# Mutating a minibinder against a Nephilidae aspartyl protease

Target, an aspartyl protease from Nephilidae (possibly one domain of it): MTLFNLNSNSDPSNLIVLRIFGEKIAVCADTGASHSIAGEKLFKFLQEHDIIFANKIISFMMADGIRQTITALSAVVNLYIEGKVIPTEFLVLPEAKGNKTLLGRDFLNAAGIVLDVQGGKWYFSENPRKQYEVSKKPLEDIAISAFELRENEGKHLSPEQ

Starting minibinder, 82 residues: ERSVELRRNPMVEDGRRVEQFWVNARVDKEAYQFGYKDRELGERIFNKVKRAIEKSEDSLKELLRELARNPFGGMVFRYRLN

The predicted pose of the binder on its target:
Amino acid sequence: MTLFNLNSNSDPSNLIVLRIFGEKIAVCADTGASHSIAGEKLFKFLQEHDIIFANKIISFMMADGIRQTITALSAVVNLYIEGKVIPTEFLVLPEAKGNKTLLGRDFLNAAGIVLDVQGGKWYFSENPRKQYEVSKKPLEDIAISAFELRENEGKHLSPEQ
Amino acid sequence: ERSVELRRNPMVEDGRRVEQFWVNARVDKEAYQFGYKDRELGERIFNKVKRAIEKSEDSLKELLRELARNPFGGMVFRYRLN
């Protein structure tokens, strides 16, 4: 049911550092994905910021030629990356396998980003001489820890009661 | 590693702003988010999950999986965390 192939067995994630609502996060860039996908933690973060979601029906063709449709949630948020502001649509997919947030080709093309996977770098196509490091640590986890520190002040219910 | 929350969030449906009530639950390596338009239904589901949290991890897992199959008209988002 996913819009892209998920394969995390052998390849380290290519994480790009950016900001959303002033928070620094690292998000996996995936040239194999046509759309950007919000994982569980990003979805919760967007909910905490009262981002308005809309229903979006997504149609795609399976490899066997059978058309499938799903209902996803859609939200557009501004991502701030190295001096640029890129409005980015995130899809929240039902029954997603895994909890990763992915920046797909929609974001990468809009930002003009070139990934040098082997070199561990990325750069803007308009200025290839200024290169930035791709992170290997899942910085989404780091950003979520910062979210959870702030969230503890309005703590969700826990079964430890 | 067991938790549940009930959260209200805005949503746009058919050009109108509406409220949606989310039951966000986590057990072991699974996370679930159930979205309901009806506050009372959302509160019922939240309380049912909360009671299951107090029983056992296996009871909670079974309840969440059953709710995902029969969500009573709610939206369902499911994640595996490993």

The site ran from a target helix carrying Glu40, Phe43 and Gln47 to a hydrophobic patch of Leu73, Val92, Leu93 and Pro94. The binder laid four strands across it, the first making a backbone hydrogen bond to target Phe53. All structures and outcomes here were computed, not measured.

## 1. N9Y+V76W

Binder Asn9 lay against target Gln47 and hydrogen-bonded to its backbone, while Val76 grazed target Pro94. In the model, the pair probably lowered affinity sharply. No reliable pose emerged to show which larger ring was responsible, and the starting design remained the current lead.

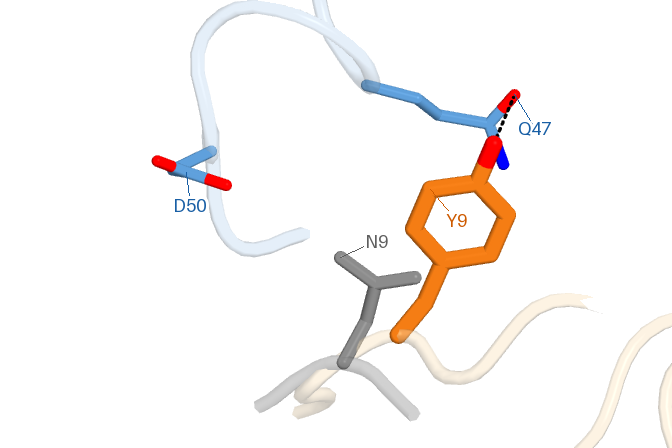
N9Y near target Gln47 and Asp50, with the old side chain gray, the new one orange and target residues blue. In every panel, a dashed line is a polar contact in that particular model; the description keeps to bonds found in a majority of the models.

## 2. R7S+N24T

Binder Arg7 rested on target Gln47 and Glu48, and Asn24 hydrogen-bonded to the same glutamine. Predicted affinity was far lower than the current lead's. The mutant could not be placed with confidence, though shorter side chains may have struggled to reach the helix.

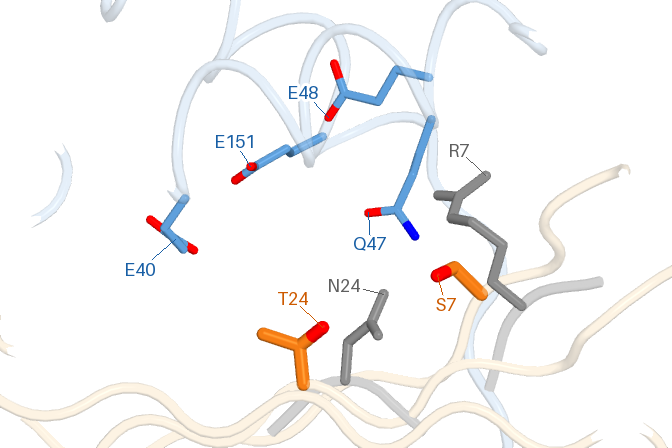
R7S+N24T with target Glu40, Gln47 and Glu48.

## 3. R7N+R17M

Binder Arg7, on the target helix, changed along with Arg17, which only brushed target Ile52. Modelled binding deteriorated greatly. Both mutations removed positive charge near a rather acidic surface, a possible cause, but there was no dependable pose to check.

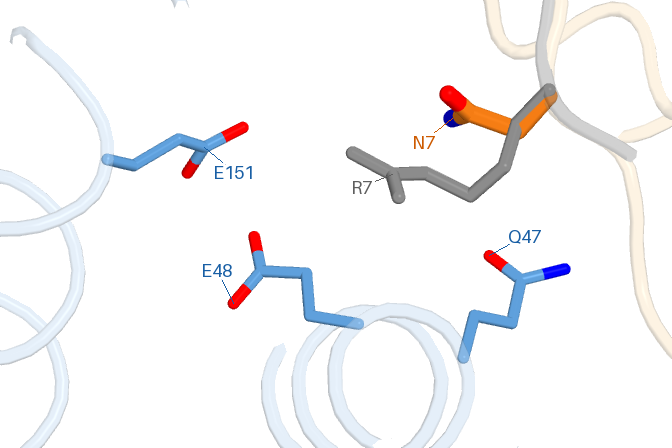
R7N laid onto the earlier pose, near target Gln47, Glu48 and Glu151.

## 4. R2K+F77W

Binder Arg2 had no lasting contact, whereas Phe77 sat among target Phe43, Leu73, Val92, Leu93 and Pro94. The model suggested a large loss of affinity and left the pose uncertain. An indole too bulky for that pocket seems the likelier cause, although it was not tested alone.

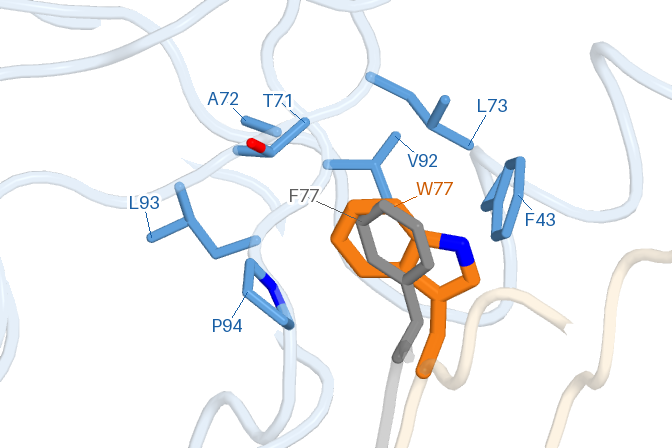
F77W among target Phe43, Leu73, Val92, Leu93 and Pro94.

## 5. W22F+A31V

Binder Trp22 covered target Phe43 and Leu73, and Ala31 touched target Glu40. Predicted affinity was higher, and this mutant became the current lead.

Phe22 kept the contact with target Leu73, and Val31 stayed on Glu40. Binder Arg26 lost its salt bridge to that glutamate, but Arg7 and Pro10 gained hydrogen bonds to the target backbone at Gln47 and Phe53. The smaller ring and fuller valine may together have seated the sheet better.

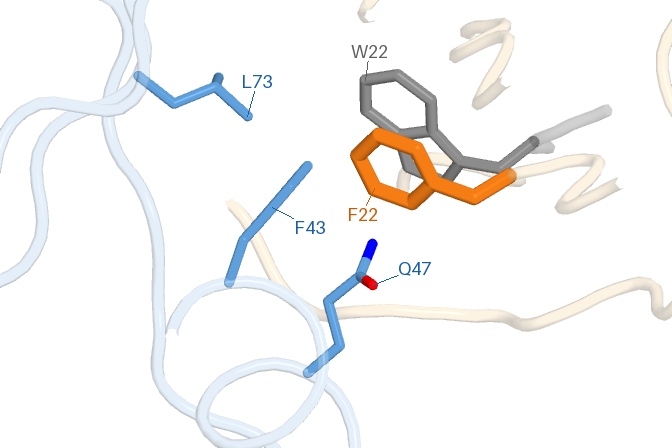
W22F beside target Phe43, Gln47 and Leu73.

## 6. P10E+M11S

Binder Pro10 lay on target Asp50 and Ile52 and made a backbone bond to Phe53, while Met11 touched target Phe53 and Leu73. Computed binding fell steeply, with no trustworthy pose. The pair traded away nonpolar surface and probably brought a carboxylate close to target Asp50.

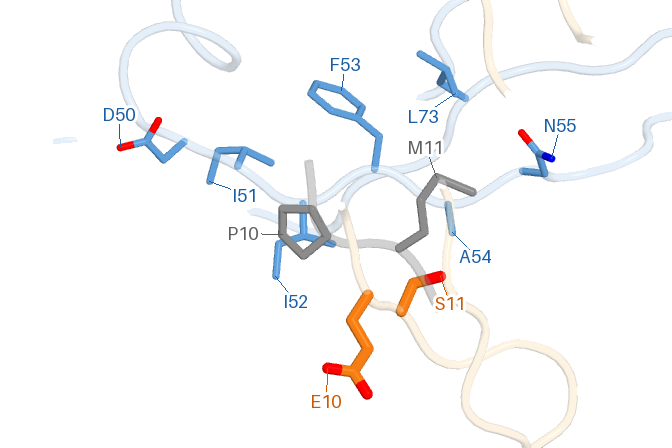
P10E+M11S along target Asp50 to Asn55, with Leu73.

## 7. E13D+L81F

Binder Glu13 had no steady partner, and Leu81, in a loop, touched target Glu40 and Asn99. According to the model, affinity probably dropped. Asp13 just reached target Asn55, while Phe81 kept only the glutamate contact, so a flat ring may have fitted less well than leucine.

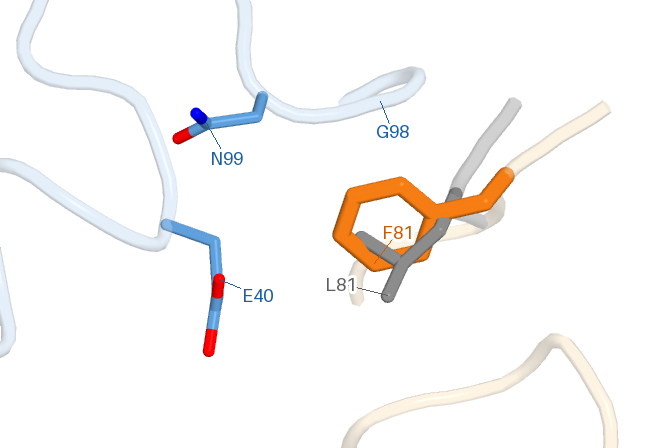
L81F near target Glu40, Gly98 and Asn99, with the old binder laid onto the new pose.

## 8. P10E+V31F

Binder Pro10, on target Asp50 and Ile52, was now replaced together with Val31, on target Glu40. Predicted affinity was far below the current lead's. Phe31 still touched that glutamate, and Glu10 kept the backbone bond to target Phe53 but lost the proline's packing. This suggests the backbone bond was not enough, though the bulk of Phe31 may also have mattered.

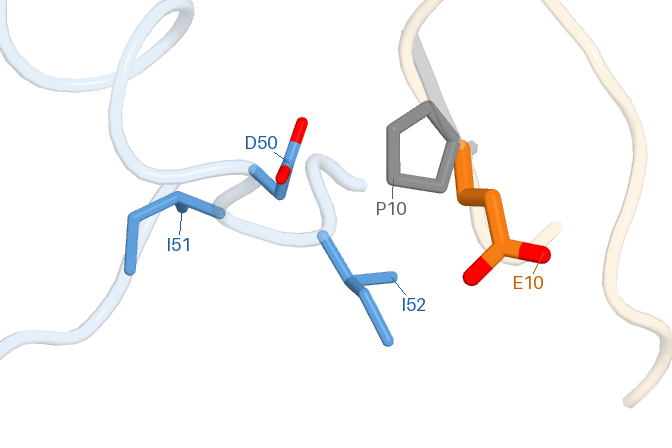
P10E beside target Asp50, Ile51 and Ile52.

## 9. Q33Y+G35M

Binder Gln33 leaned on target Phe43 and hydrogen-bonded to Gln47, while Gly35 made no stable contact. Modelled binding improved, and both mutations joined W22F+A31V in the current lead.

Tyr33 spanned target Glu40, Phe43 and Gln47 and hydrogen-bonded to the glutamate. Met35 reached target Leu73, which binder Met11 and Met75 gave up, and Arg78 gained a backbone bond to target Pro94. Both larger side chains probably filled spare room, with tyrosine suiting a helix face that is partly aromatic and partly polar. Their contributions could not be separated.

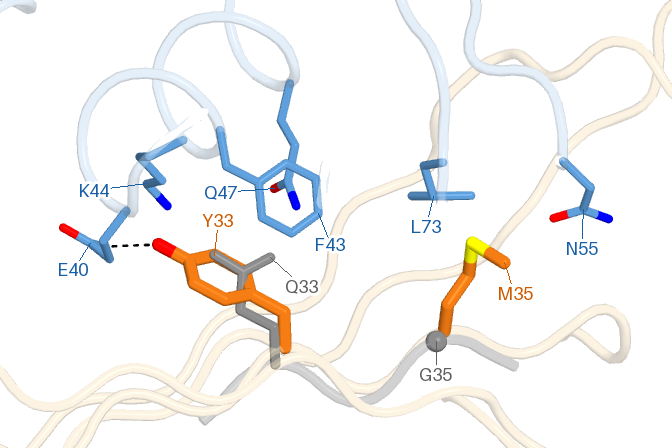
Q33Y+G35M with target Glu40, Phe43, Gln47 and Leu73.

## 10. Y33A+F77H

Binder Tyr33 lay along the target helix, and Phe77 occupied the hydrophobic pocket. The model pointed to much weaker affinity and gave no convincing pose. Deleting one ring and making the other polar would be expected to weaken packing around target Phe43, which both had touched.

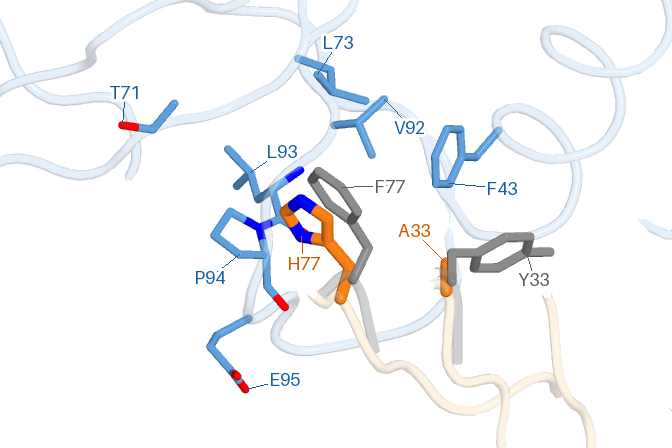
Y33A+F77H laid onto the earlier pose, near target Phe43, Leu73 and Val92.

## 11. F22W+Y33Q

Binder Phe22 and Tyr33, by now both touching target Phe43 and Gln47, reverted to their starting identities. Predicted affinity was far lower, and the pose was unresolved. Since Trp22 and Gln33 had docked in the starting design, context probably mattered: the tryptophan may have competed with binder Met35 for room at target Leu73.

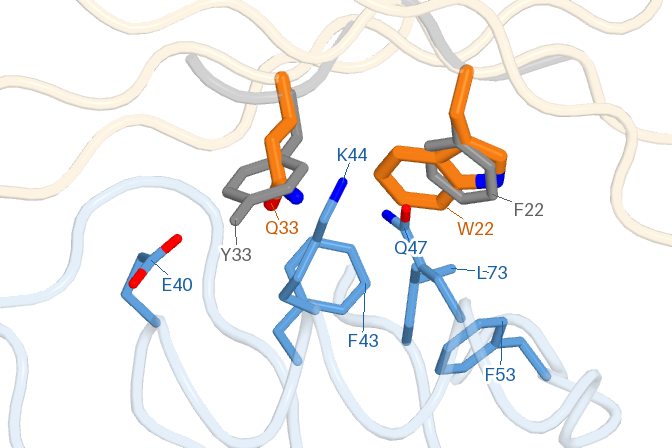
F22W+Y33Q laid onto the earlier pose, near target Glu40, Phe43, Gln47 and Leu73.

## 12. F77Y+Y79H

Binder Phe77 filled the pocket, while Tyr79 covered target Gly39, Glu40, Phe43 and Ala96 and hydrogen-bonded to the backbone of Ala38. Computed binding deteriorated.

Tyr77 bonded to the target backbone at Thr71 and Leu73, and His79 did so at Leu93. However, neither packed against target Phe43, and binder Tyr33 lost hold of target Glu40 and Gln47. The new hydrogen bonds apparently did not repay a looser grip on the helix.

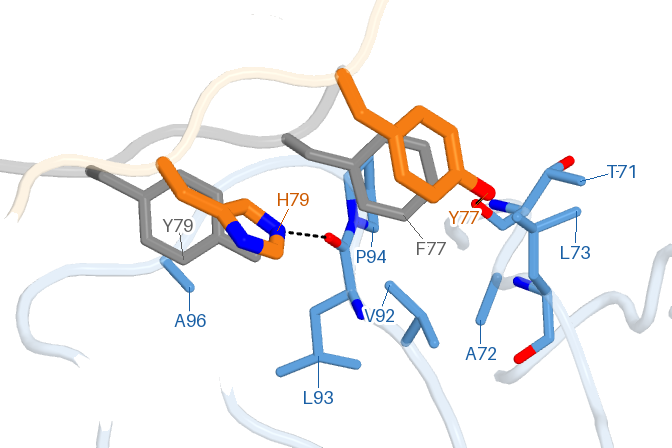
F77Y+Y79H with target Thr71, Leu73, Leu93 and Ala96.

## 13. E5D+M75R

Binder Glu5 formed a salt bridge with target Lys44, and Met75 touched target Thr71. In the model, affinity probably changed little, and the mutations were not kept. The pose shifted, with Asp5 hydrogen-bonding to target His156 and Arg75 to target Asn55 and the Thr71 backbone. These seemingly peripheral positions may have exchanged contacts of similar worth.

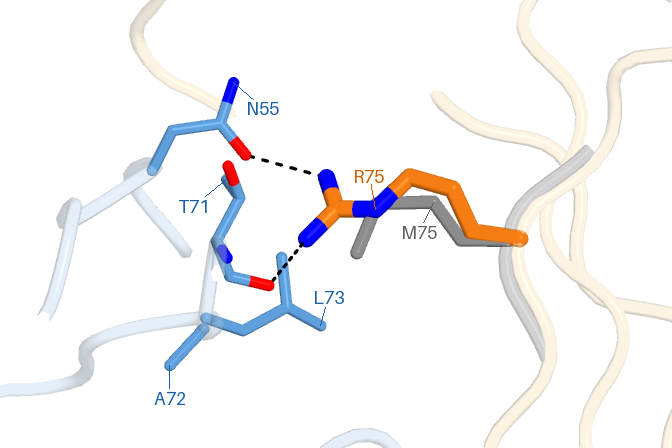
M75R near target Asn55 and Thr71, with the old binder laid onto the new pose.

## 14. N9Y+Y33M

Binder Asn9 held target Gln47, and Tyr33 bridged target Glu40, Phe43 and Gln47. Predicted affinity was much lower than the current lead's. In a shifted pose, Tyr9 preserved the asparagine's contacts. Met33 touched target Glu40, Phe43 and Lys44 but made no hydrogen bond, and the binder's first strand lost some packing. Either the missing phenol or the added bulk at position 9 could have unseated the sheet.

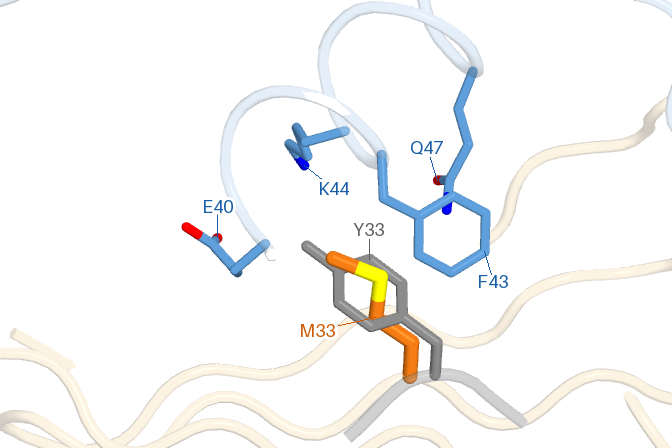
Y33M against target Glu40, Phe43, Lys44 and Gln47.

## 15. R7H+Y33N

Binder Arg7, now salt-bridged to target Asp50 and bonded to the Gln47 backbone, changed with the helix-spanning Tyr33. Modelled binding worsened severely. No pose was reliable, but neither replacement has the original's reach, and a mostly neutral histidine would be a poor salt-bridge partner.

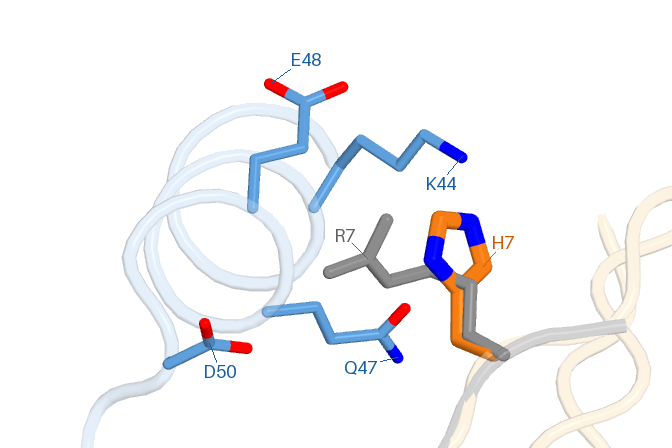
R7H laid onto the earlier pose, near target Gln47, Glu48 and Asp50.

## 16. R17I+Y79S

Binder Arg17 skimmed target Ile52, and Tyr79 lay between the target helix and Ala96. The model indicated a probable large drop in affinity. Ile17 settled on target Ile52, while binder Val12 lost that contact. Ser79 touched only target Glu40, and Phe77 slipped off target Phe43, suggesting that the tyrosine had also helped position its neighbour.

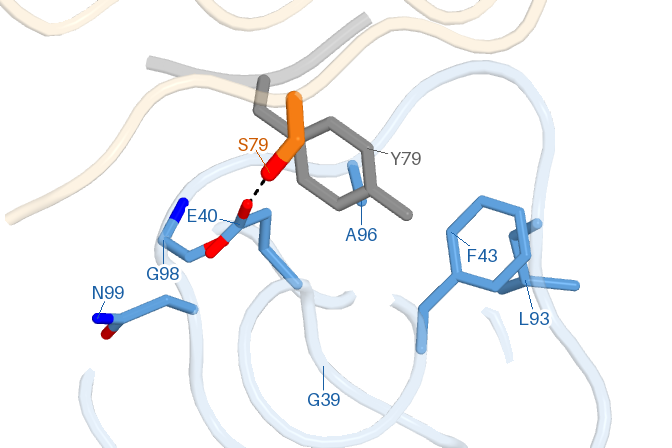
Y79S with target Gly39, Glu40, Phe43 and Ala96.

## 17. R7P+F77L

Binder Arg7 engaged target Gln47 and Asp50, and Phe77 reached across the whole pocket. Predicted affinity was lower. Pro7 scarcely met target Gln47, and Leu77 retained only target Phe43 and Val92. Leucine probably offered suitable chemistry with too little volume. The setback was milder than with the other Arg7 mutants, so the arginine was not essential for a modelled pose.

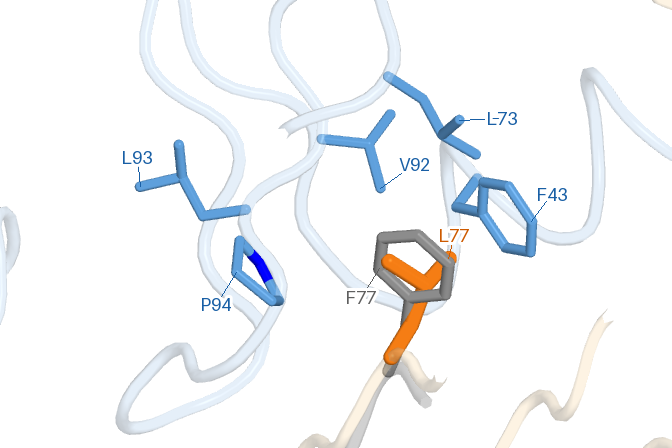
F77L among target Phe43, Leu73, Val92, Leu93 and Pro94.

## 18. P10E+M11G

Binder Pro10 rested on target Asp50 and Ile52, and Met11 on target Phe53, Ala54 and Asn55. Computed binding deteriorated greatly. Both new residues made only glancing contact, the pose moved, and binder Val12 lost its backbone bond to target Phe53. Despite new hydrogen bonds elsewhere, a more flexible, less hydrophobic strand probably could not hold its alignment.

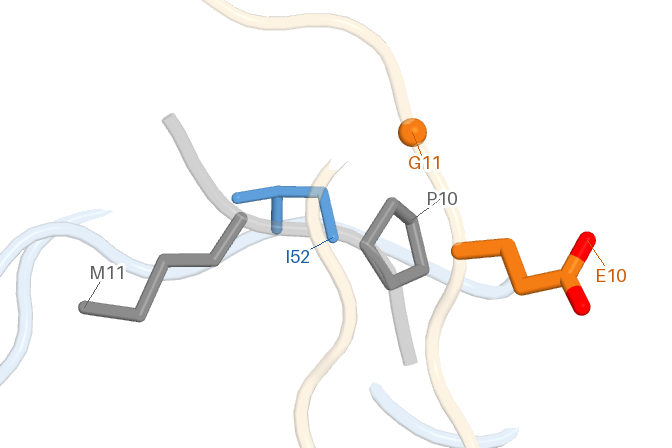
P10E+M11G near target Ile52, with the old binder laid onto the new pose.

## The final design and what the target favors

The best design was mutant 9, carrying W22F+A31V+Q33Y+G35M. It had a confidently modelled interface and was predicted to bind far better than the start.

Final sequence: ERSVELRRNPMVEDGRRVEQFFVNARVDKEVYYFMYKDRELGERIFNKVKRAIEKSEDSLKELLRELARNPFGGMVFRYRLN

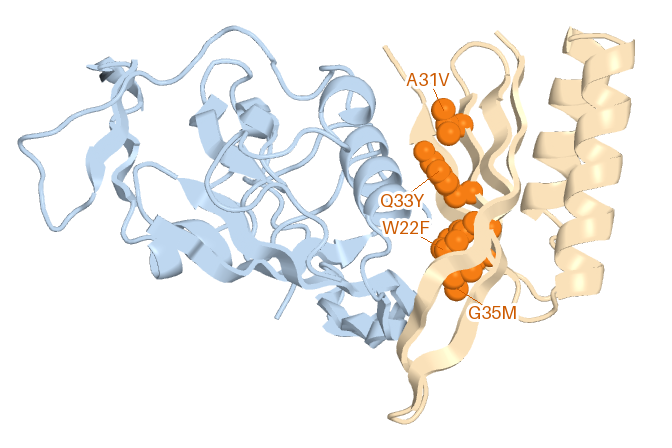
The final complex, with the target pale blue, the binder pale orange and side chains that differ from the start as orange spheres.

The predictions favor an aromatic cluster around target Phe43: binder Phe22, Phe77 in the hydrophobic pocket, and Tyr33 and Tyr79, which add hydrogen bonds to target Glu40 and the Ala38 backbone. Nonpolar Val31, Met35 and Leu81 flank these rings. On the first strand, they favor binder Pro10, Met11 and Val12 for packing and backbone pairing around target Phe53, with polar Arg7 and Asn9 joining Asn24 of the next strand at target Gln47. Binder positions 5 and 75 appear more tolerant.

Because mutations came in pairs, preferences at single positions remain inferences. With that caution, the predictions argue against resizing Phe77 or making it polar, giving up either tyrosine, placing glutamate at position 10, or gaining hydrogen bonds at the expense of packing on the target helix.